# Redesigning a nanobody for a bacterial DUF1292 protein

The target, a bacterial DUF1292 domain-containing protein: MIDKENLIILTDGKGNEIQMEFLDLIEYEGYEYVVMAEDGSDEVVIMEQVPNADGTTATYNDVLNDEVINRVFDIFKEKYK

The starting binder, a 126-residue nanobody: QVQLQESGGGLVAAGGSLRLSCAASGNDFVIIAAGWYRQAPGKERELVASIFGPDRTKYADSVKGRFTISRDNAKNTVYLAMASLKPEDTAVYYCAARVVEFPPDVPPKYRLGDYWGQGTQVTVSS

Folding the sequences together gives this model.
């Protein structure tokens, strides 16, 4: 099994935890986007990563703009070609 | 789906070198991580080397300094360069890859998959 040490724990506003596998970090137009998959799922998703002021945690936001989603996936794909 | 095929195994004298190749084929995919595992008779399969992204590598202690994992994205191929081979390196070597596939669904639904090759024998004679 290839390395699973790249796990991110997302916590929602109610304290529920979702374990995500980190695949890559993509910078696009000044923002950071994380390409990842929920543990137990084969679907790849993108979220915006915003570092918090504490320097040790980050906020992960949904990406709602389809053009941004497509561009970030294009950059991700080209990175490994 | 993605298929992995190893090549480059064979019989080599102790102290010799081999280069294993793992060629990936399929429709519209990228390799995000890959690894080489080996299994000697009567032993469990063990991780030998892995590469995550373009250049983050890890090695088993038993092969550090002797083996090098690398990748060539244009060829969808992962390599294991093996030097200073010892009889205890004798095993079947397996390639594994974690890939993202880009099926032409509408809307797009990109998928993470894990794949294994069928193995290639490496035999190191004393």
């Amino acid at each position: 099994m290839i390395d699973k040490e790249n796990l991110i724990i997302l916590t929602d506003g109610k304290g529920n935890e979702i374990q995500m596998e980190f695949l890559d970090l993509i910078e696009y137009e000044g923002y950071e986007y994380v390409v990842m998959a929920e543990d137990g799922s084969d679907e790849v998703v993108i979220m915006e990563q915003v570092p918090n002021a504490d320097g040790t945690t980050a906020t992960y936001n949904d990406v709602l703009n389809d053009e941004v989603i497509n561009r970030v996936f294009d950059i991700f794909k080209e990175k490994y070609k | 789906q993605v298929q992995l095929q190893e090549s480059g195994g064979g019989l080599v004298a102790a102290g010799g070198s081999l280069r294993l190749s793992c060629a990936a084929s399929g429709n519209d995919f990228v390799i995000i991580a890959a690894g080489w595992y080996r299994q000697a008779p009567g032993k469990e399969r063990e991780l030998v080397a892995s590469i995550f992204g373009p250049d983050r590598t890890k090695y088993a202690d038993s092969v550090k300094g002797r083996f090098t994992i690398s990748r060539d994205n244009a060829k969808n191929t992962v390599y294991l360069a093996m030097a200073s081979l010892k009889p205890e390196d004798t095993a079947v070597y397996y390639c594994a890859a974690r890939v993202v596939e880009f099926p032409p669904d509408v809307p797009p639904k990109y998928r993470l998959g894990d794949y294994w090759g069928q193995g290639t024998q490496v035999t190191v004679s004393s």

The site combines a hydrophobic patch (target L23, V44, F73, F76 and Y80) with acidic E21, D24 and D42, basic K77 and K79, and the target's N-terminal tail. The nanobody's CDR1 and CDR3 loops cover the patch, while binder Y110 and L112 form backbone hydrogen bonds with target V44 and D42. Numbering runs sequentially along each chain and follows no antibody scheme.

All structures and outcomes here are computed predictions, with nothing measured in the lab. Each round makes substitutions in the template, meaning the best design so far.

## Round 1: R56N and F102Q

With R56N and F102Q, the design underperforms the starting template in silico. Binder F102 in CDR3 rests against target F76 and K77, whereas glutamine finds no lasting contact, although binder Y110 picks up K77. Position 56 in CDR2 only shifts from grazing target N6 to grazing E5. Losing the aromatic ring is the likelier cost, but the pair does not separate the effects.

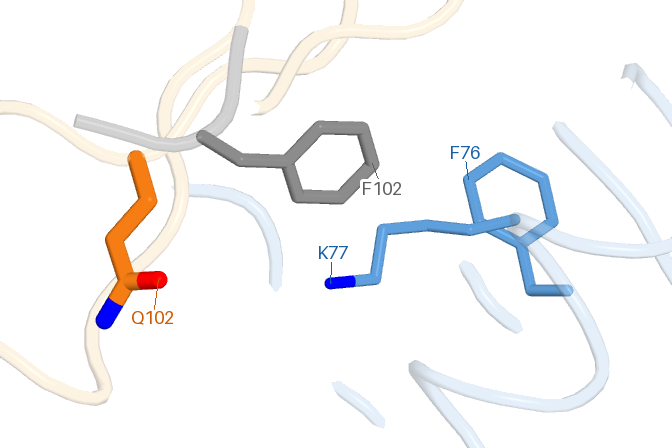
F102Q beside target F76 and K77, with the old side chain in gray, the new one in orange and target residues in blue. Here and below, any dashes link polar atoms that lie close in one sampled model; the text counts only contacts that most of the models share.

## Round 2: F102I

F102I on its own underperforms in silico. Isoleucine keeps the contact with target K77 but loses F76, and a new contact between binder Y110 and target V44 does not compensate. Hydrophobicity alone seems insufficient here: the longer, flat phenylalanine can span both residues on the target helix.

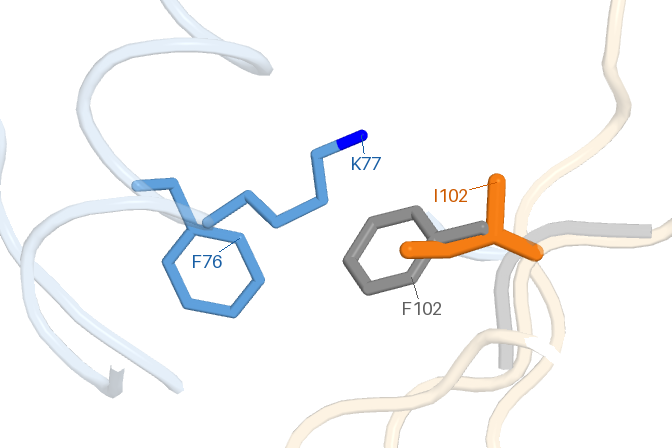
F102I with target F76 and K77.

## Round 3: I32T and L112N

The I32T and L112N pair underperforms the template in silico. In CDR1, threonine still meets target F76 and Y80 but lets go of L23. In CDR3, asparagine retains target L23 and the backbone bond to D42, adding contact with A37 and a hydrogen bond to E21. Both substitutions bring polar groups to a greasy surface, which may cost more than the new bond returns.

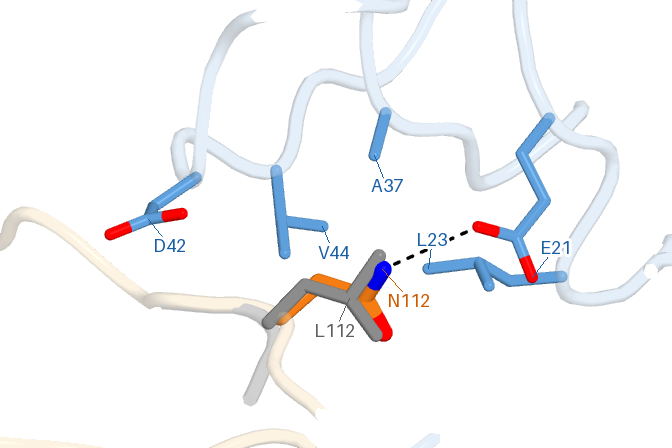
L112N among target E21, L23, A37, D42 and V44.

## Round 4: I31L and R98F

Combining I31L with R98F gives a design that underperforms in silico. Phenylalanine at CDR3 position 98 stays against target E21 and removes a positive charge near target K4, but sacrifices the E21 salt bridge. Either residue at position 31 only brushes target Y80. Elsewhere, binder I32 loses target L23, and binder N73 loses target K81 and its bond to the Y80 backbone, so the cost may be spread out.

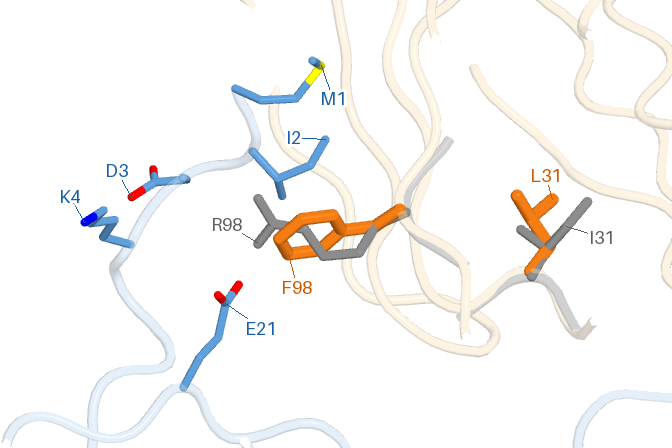
R98F and I31L, shown with target M1 through K4 and E21.

## Round 5: P103I

P103I outperforms the template in silico and is carried forward. Neither proline nor isoleucine at this CDR3 position has a persistent contact with the target, so direct contacts do not explain the gain. Binder Y110 does settle against target V44, and removing proline's backbone constraint may let the loop sit better.

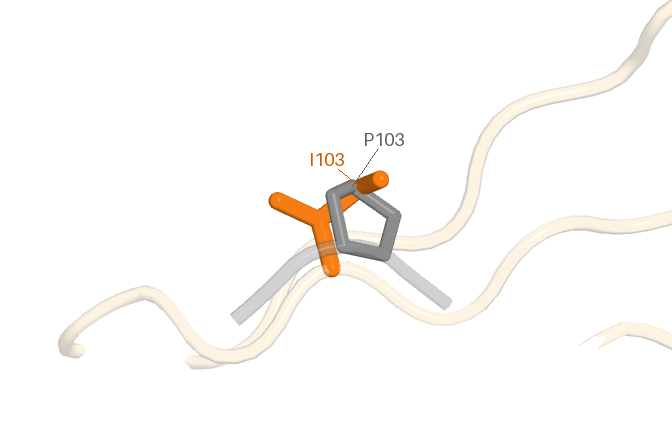
P103I, with no target residue near enough to draw.

## Round 6: I31L and Y110F

Together, I31L and Y110F underperform the new template by a wide margin in silico. Position 31 still only skims target Y80. In CDR3, F110 keeps its backbone bond to target V44 and extends its hydrophobic contacts to I46 and I69. However, binder F102 leaves target F76 and K77 for F73, and binder L112 loses target L23. This suggests an unfavorable rearrangement of the loop.

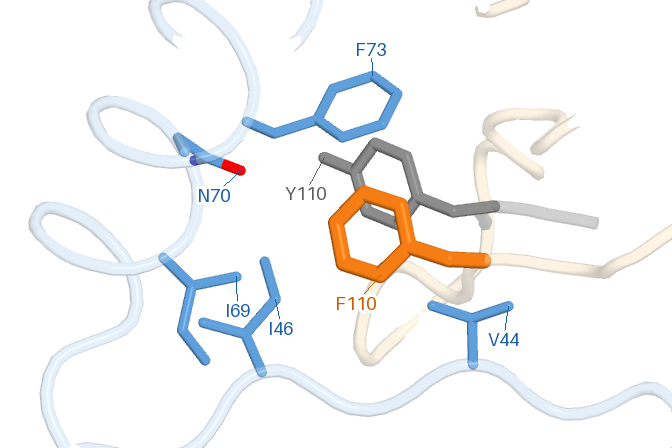
Y110F with target V44, I46, I69, N70 and F73.

## Round 7: A33Y and G53R

A33Y with G53R outperforms in silico, and both join the template. Glycine 53 in CDR2 hardly reaches target Y80, while arginine lies against that ring and forms a salt bridge with target D24. Its long stem and charged tip suit an aromatic residue next to an acid.

In CDR1, tyrosine contacts target I2 as alanine did. Binder D114 and W116 also meet I2, and binder R56 bonds to target N6, while binder Y37 and D114 release target M1. The salt bridge is an appealing explanation, though either substitution could contribute.

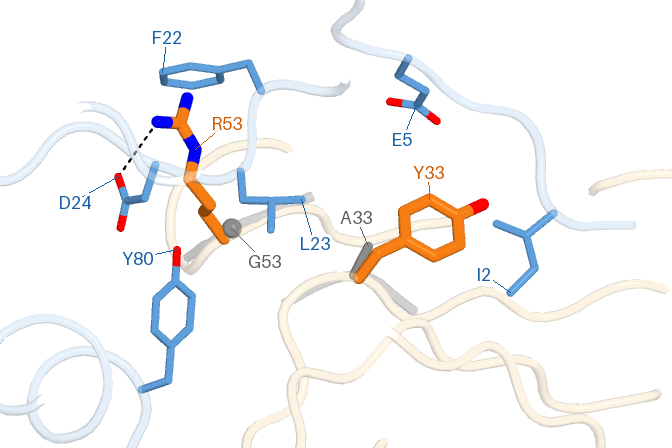
G53R and A33Y with target I2, E5, F22, L23, D24 and Y80.

## Round 8: V30F and Y110F

The design carrying V30F and Y110F underperforms heavily in silico. The larger ring at CDR1 position 30 touches the same target residues as valine: F76, K77 and Y80. In this template, binder Y110 hydrogen-bonds to target N70, and phenylalanine gives up that bond while reaching F76. Binder F102 loses target F76 and binder V100 loses target V44, possibly through crowding on the patch.

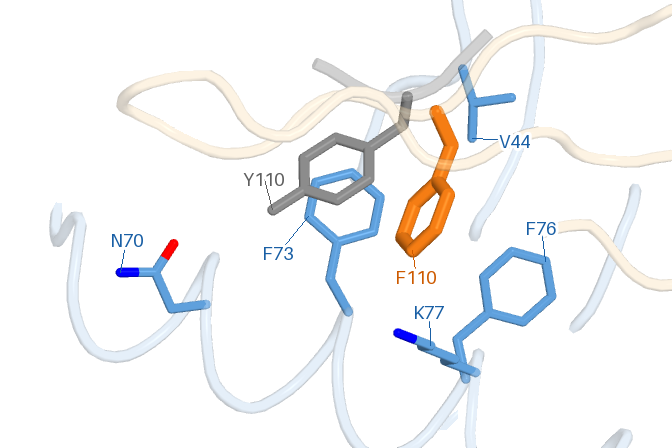
Y110F alongside target V44, N70, F73, F76 and K77.

## Round 9: G113R

G113R performs on a par with the template in silico and is not kept. Where the CDR3 glycine had no regular partner, arginine makes a salt bridge with target D42. Neighboring binder L112 loses its packing against that same aspartate, so one interaction may simply replace another.

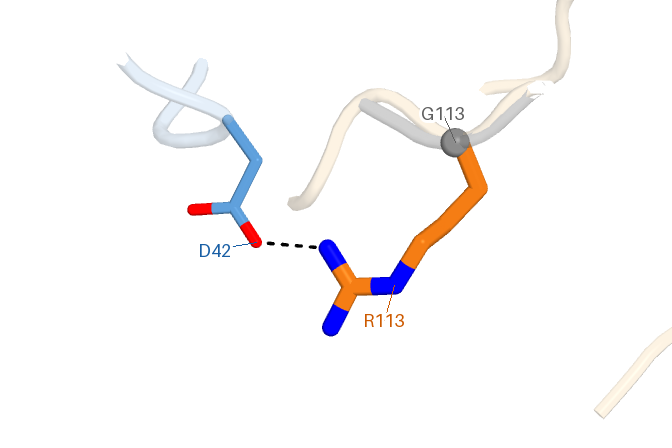
G113R next to target D42.

## Round 10: D114S and Y115K

D114S plus Y115K matches the template in silico, so neither is adopted. At the end of CDR3, serine exchanges contact with target I2 for a hydrogen bond to the M1 backbone, and lysine loses tyrosine's faint touch on I2. Binder Y33 moves from target I2 to M1 and D3, while binder V30 and R53 lose target K77 and Y80, respectively. The target's tail appears to accept several arrangements.

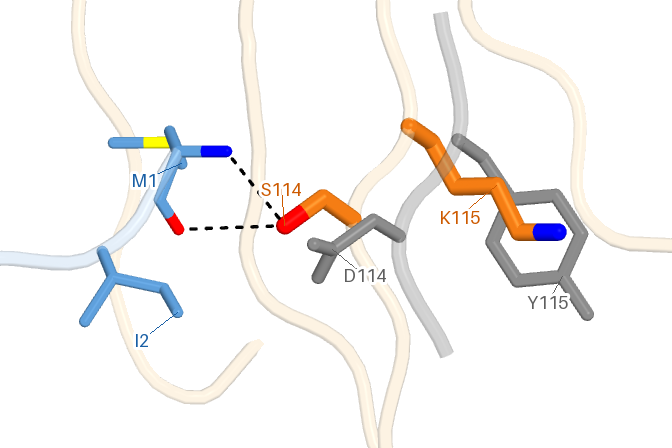
D114S and Y115K near target M1 and I2.

## Round 11: R98Q

R98Q makes little difference in silico, and the template keeps arginine. Glutamine replaces the salt bridge to target E21 with a hydrogen bond and removes the like charge near target K4, while binder W116 loses target I2. These effects may cancel. A neutral polar partner for E21 seems adequate, something the phenylalanine of round 4 could not provide.

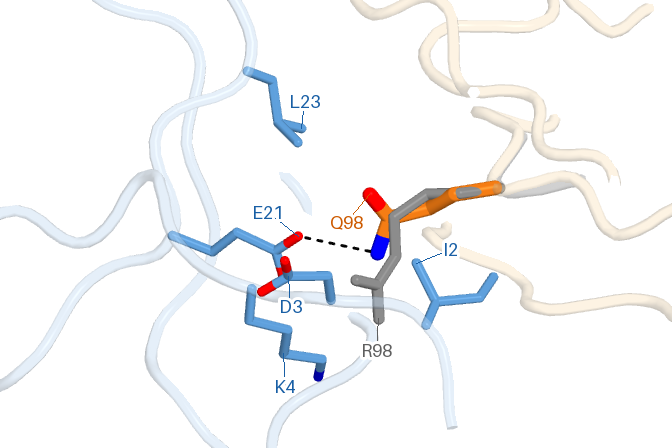
R98Q with target I2, D3, K4, E21 and L23.

## Round 12: Y110F and D114E

Pairing Y110F with D114E underperforms in silico. F110 keeps target F73 and the backbone bond to V44, but loses the N70 hydrogen bond and its packing against V44. The longer glutamate touches target M1 and I2 and bonds to the I2 backbone, while binder L112 loses packing with target D42. The added grip on the tail apparently cannot cover these losses.

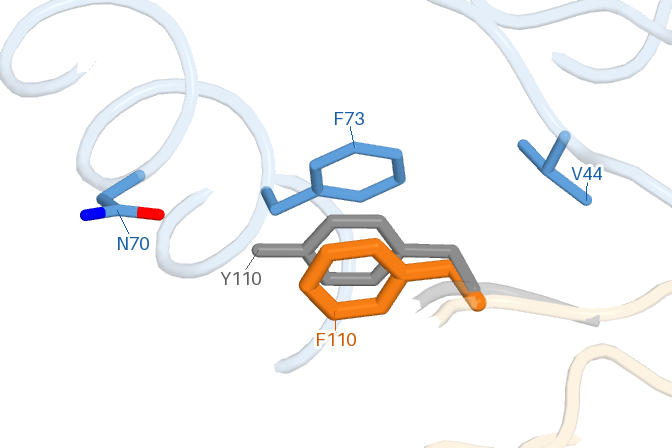
Y110F, from the pair with D114E, beside target V44, N70 and F73.

## Round 13: Y110F

Alone, Y110F underperforms the template sharply in silico. The ring still meets target V44 and F73, and the backbone bond survives. The only contact lost is the hydrogen bond to target N70, which points to tyrosine's hydroxyl as a valuable polar anchor beside the patch. That bond may not be the whole story, since the round 6 pair also fell far behind a template that lacked it.

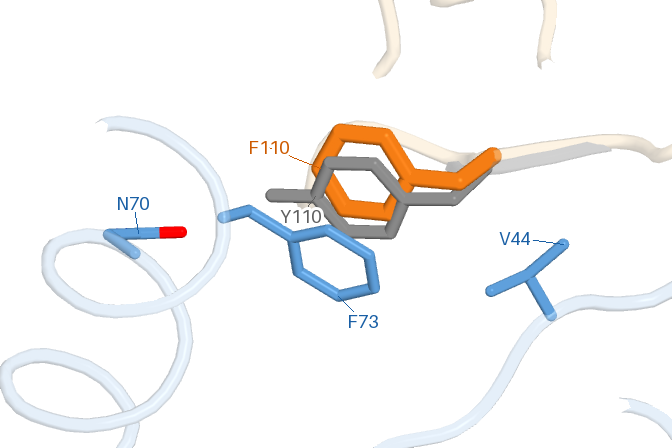
The single substitution Y110F with target V44, N70 and F73.

## Round 14: P54L

P54L outperforms in silico, and this design becomes the template. Proline in CDR2 scarcely meets target Y80, whereas leucine nestles against both Y80 and K79. Its branched hydrocarbon is a natural match for an aromatic ring and the nonpolar stem of a lysine. Binder F52 and R53 also gain contact with target F22, suggesting that the surrounding loop fits more closely.

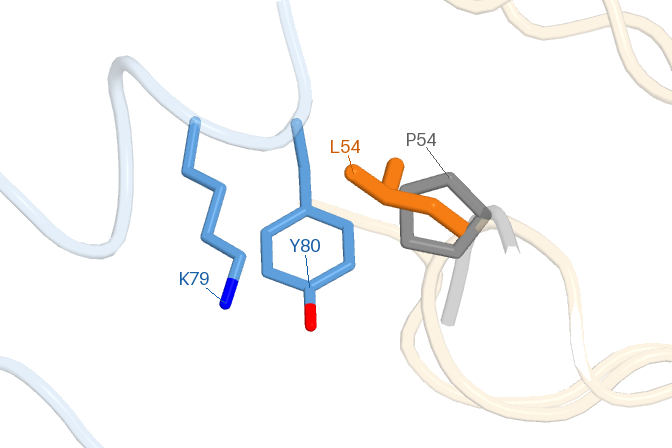
P54L with target K79 and Y80.

## Round 15: I32V and R56K

I32V and R56K together run level with the template in silico and are left behind. The shorter valine holds target F76 but no longer reaches L23 or Y80, and lysine drops arginine's glancing contacts with target E5 and N6. Binder R71 gains target Y80 as binder R53 loses it. The contacts do not clearly explain why these losses are tolerated, though position 32 does remain hydrophobic.

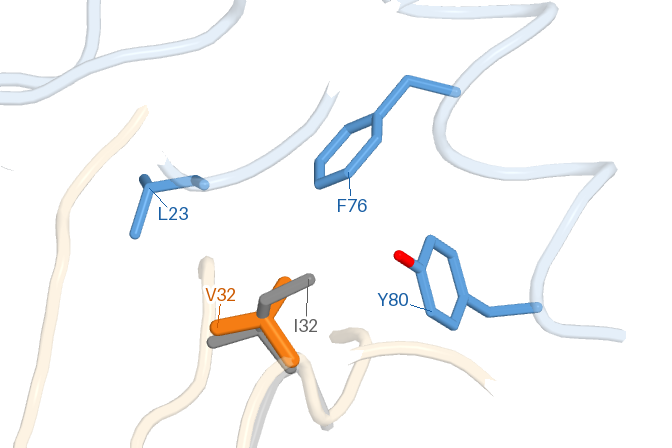
I32V facing target L23, F76 and Y80.

## Round 16: P108K

With P108K, the design underperforms in silico. Both residues at this CDR3 position only graze target N70, so the contacts offer no explanation. Proline may help shape the loop leading into binder Y110. The gains from replacing prolines 54 and 103 evidently do not amount to a general rule.

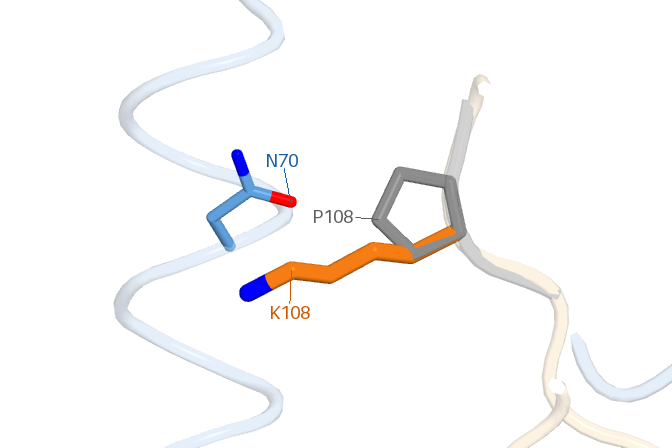
P108K near target N70.

## Round 17: R53Y

R53Y underperforms the template in silico. Tyrosine stays on target Y80, bonds to N6 and removes a like charge near K79, but loses F22 and the D24 salt bridge. Binder F52 also comes away from target F22 and L23, although binder N73 regains its bond to the Y80 backbone. Arginine's link to the target strand seems worth more than the replacement hydrogen bonds.

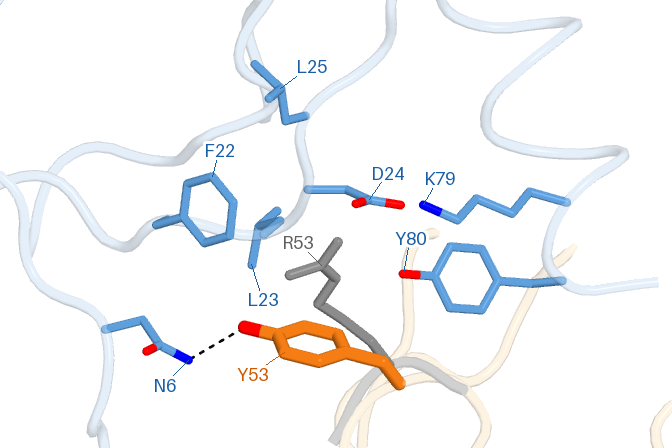
R53Y among target N6, F22, L23, D24, L25, K79 and Y80.

## Round 18: D114G

D114G ties with the template in silico and is not retained. Glycine gives up target I2 and only brushes M1. Binder A96 and R98 lose packing with target I2 and E21, respectively, while binder K58 gains a salt bridge with target D3. As in round 10, the aspartate appears dispensable.

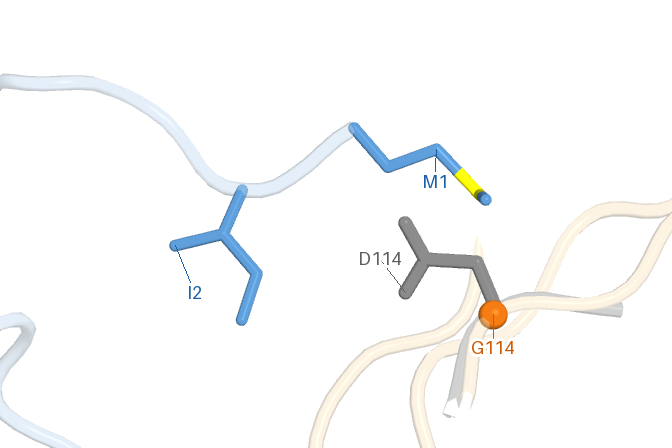
D114G beside target M1 and I2.

## The final design

The best design is the template from round 14, which carries A33Y, G53R, P54L and P103I. It far outperforms the starting nanobody in silico, and its interface is predicted with confidence.

Its sequence: QVQLQESGGGLVAAGGSLRLSCAASGNDFVIIYAGWYRQAPGKERELVASIFRLDRTKYADSVKGRFTISRDNAKNTVYLAMASLKPEDTAVYYCAARVVEFIPDVPPKYRLGDYWGQGTQVTVSS

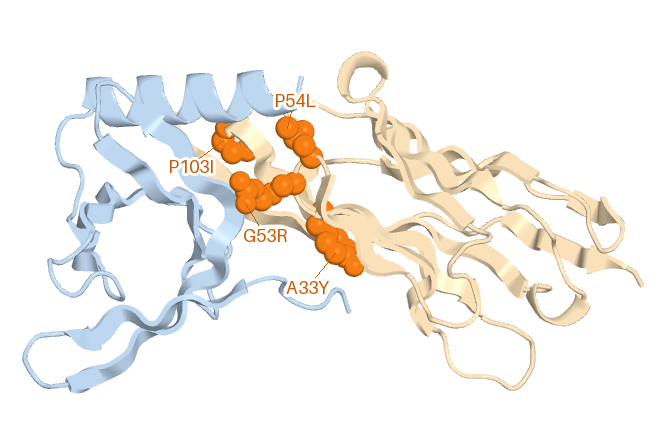
The final complex, with the target in pale blue, the binder in pale orange and side chains that differ from the start as orange spheres.

## What this target wants from a binder

The predictions favor hydrophobic coverage of target L23, V44, F73, F76 and Y80, supplied by binder V30, I32, V100, F102, Y110 and L112. The clearest preference is tyrosine at 110, with its ring on the patch and its hydroxyl available to target N70. Position 102 does better with phenylalanine than isoleucine, and the CDR3 backbone bonds to target V44 and D42 persist from start to finish.

In CDR2, the models prefer arginine at 53, reaching target D24, and leucine at 54, against target K79 and Y80. Loop shape probably matters too, since isoleucine at 103 and proline at 108 are favored with little or no target contact. There is more freedom at binder 98, which accepts glutamine, and at 113 to 115.

For predicted binding, avoid removing the hydroxyl at binder 110, the ring at 102 or the arginine at 53, and avoid making 32 and 112 polar together. An added salt bridge or hydrogen bond should always be weighed against the contacts lost around it.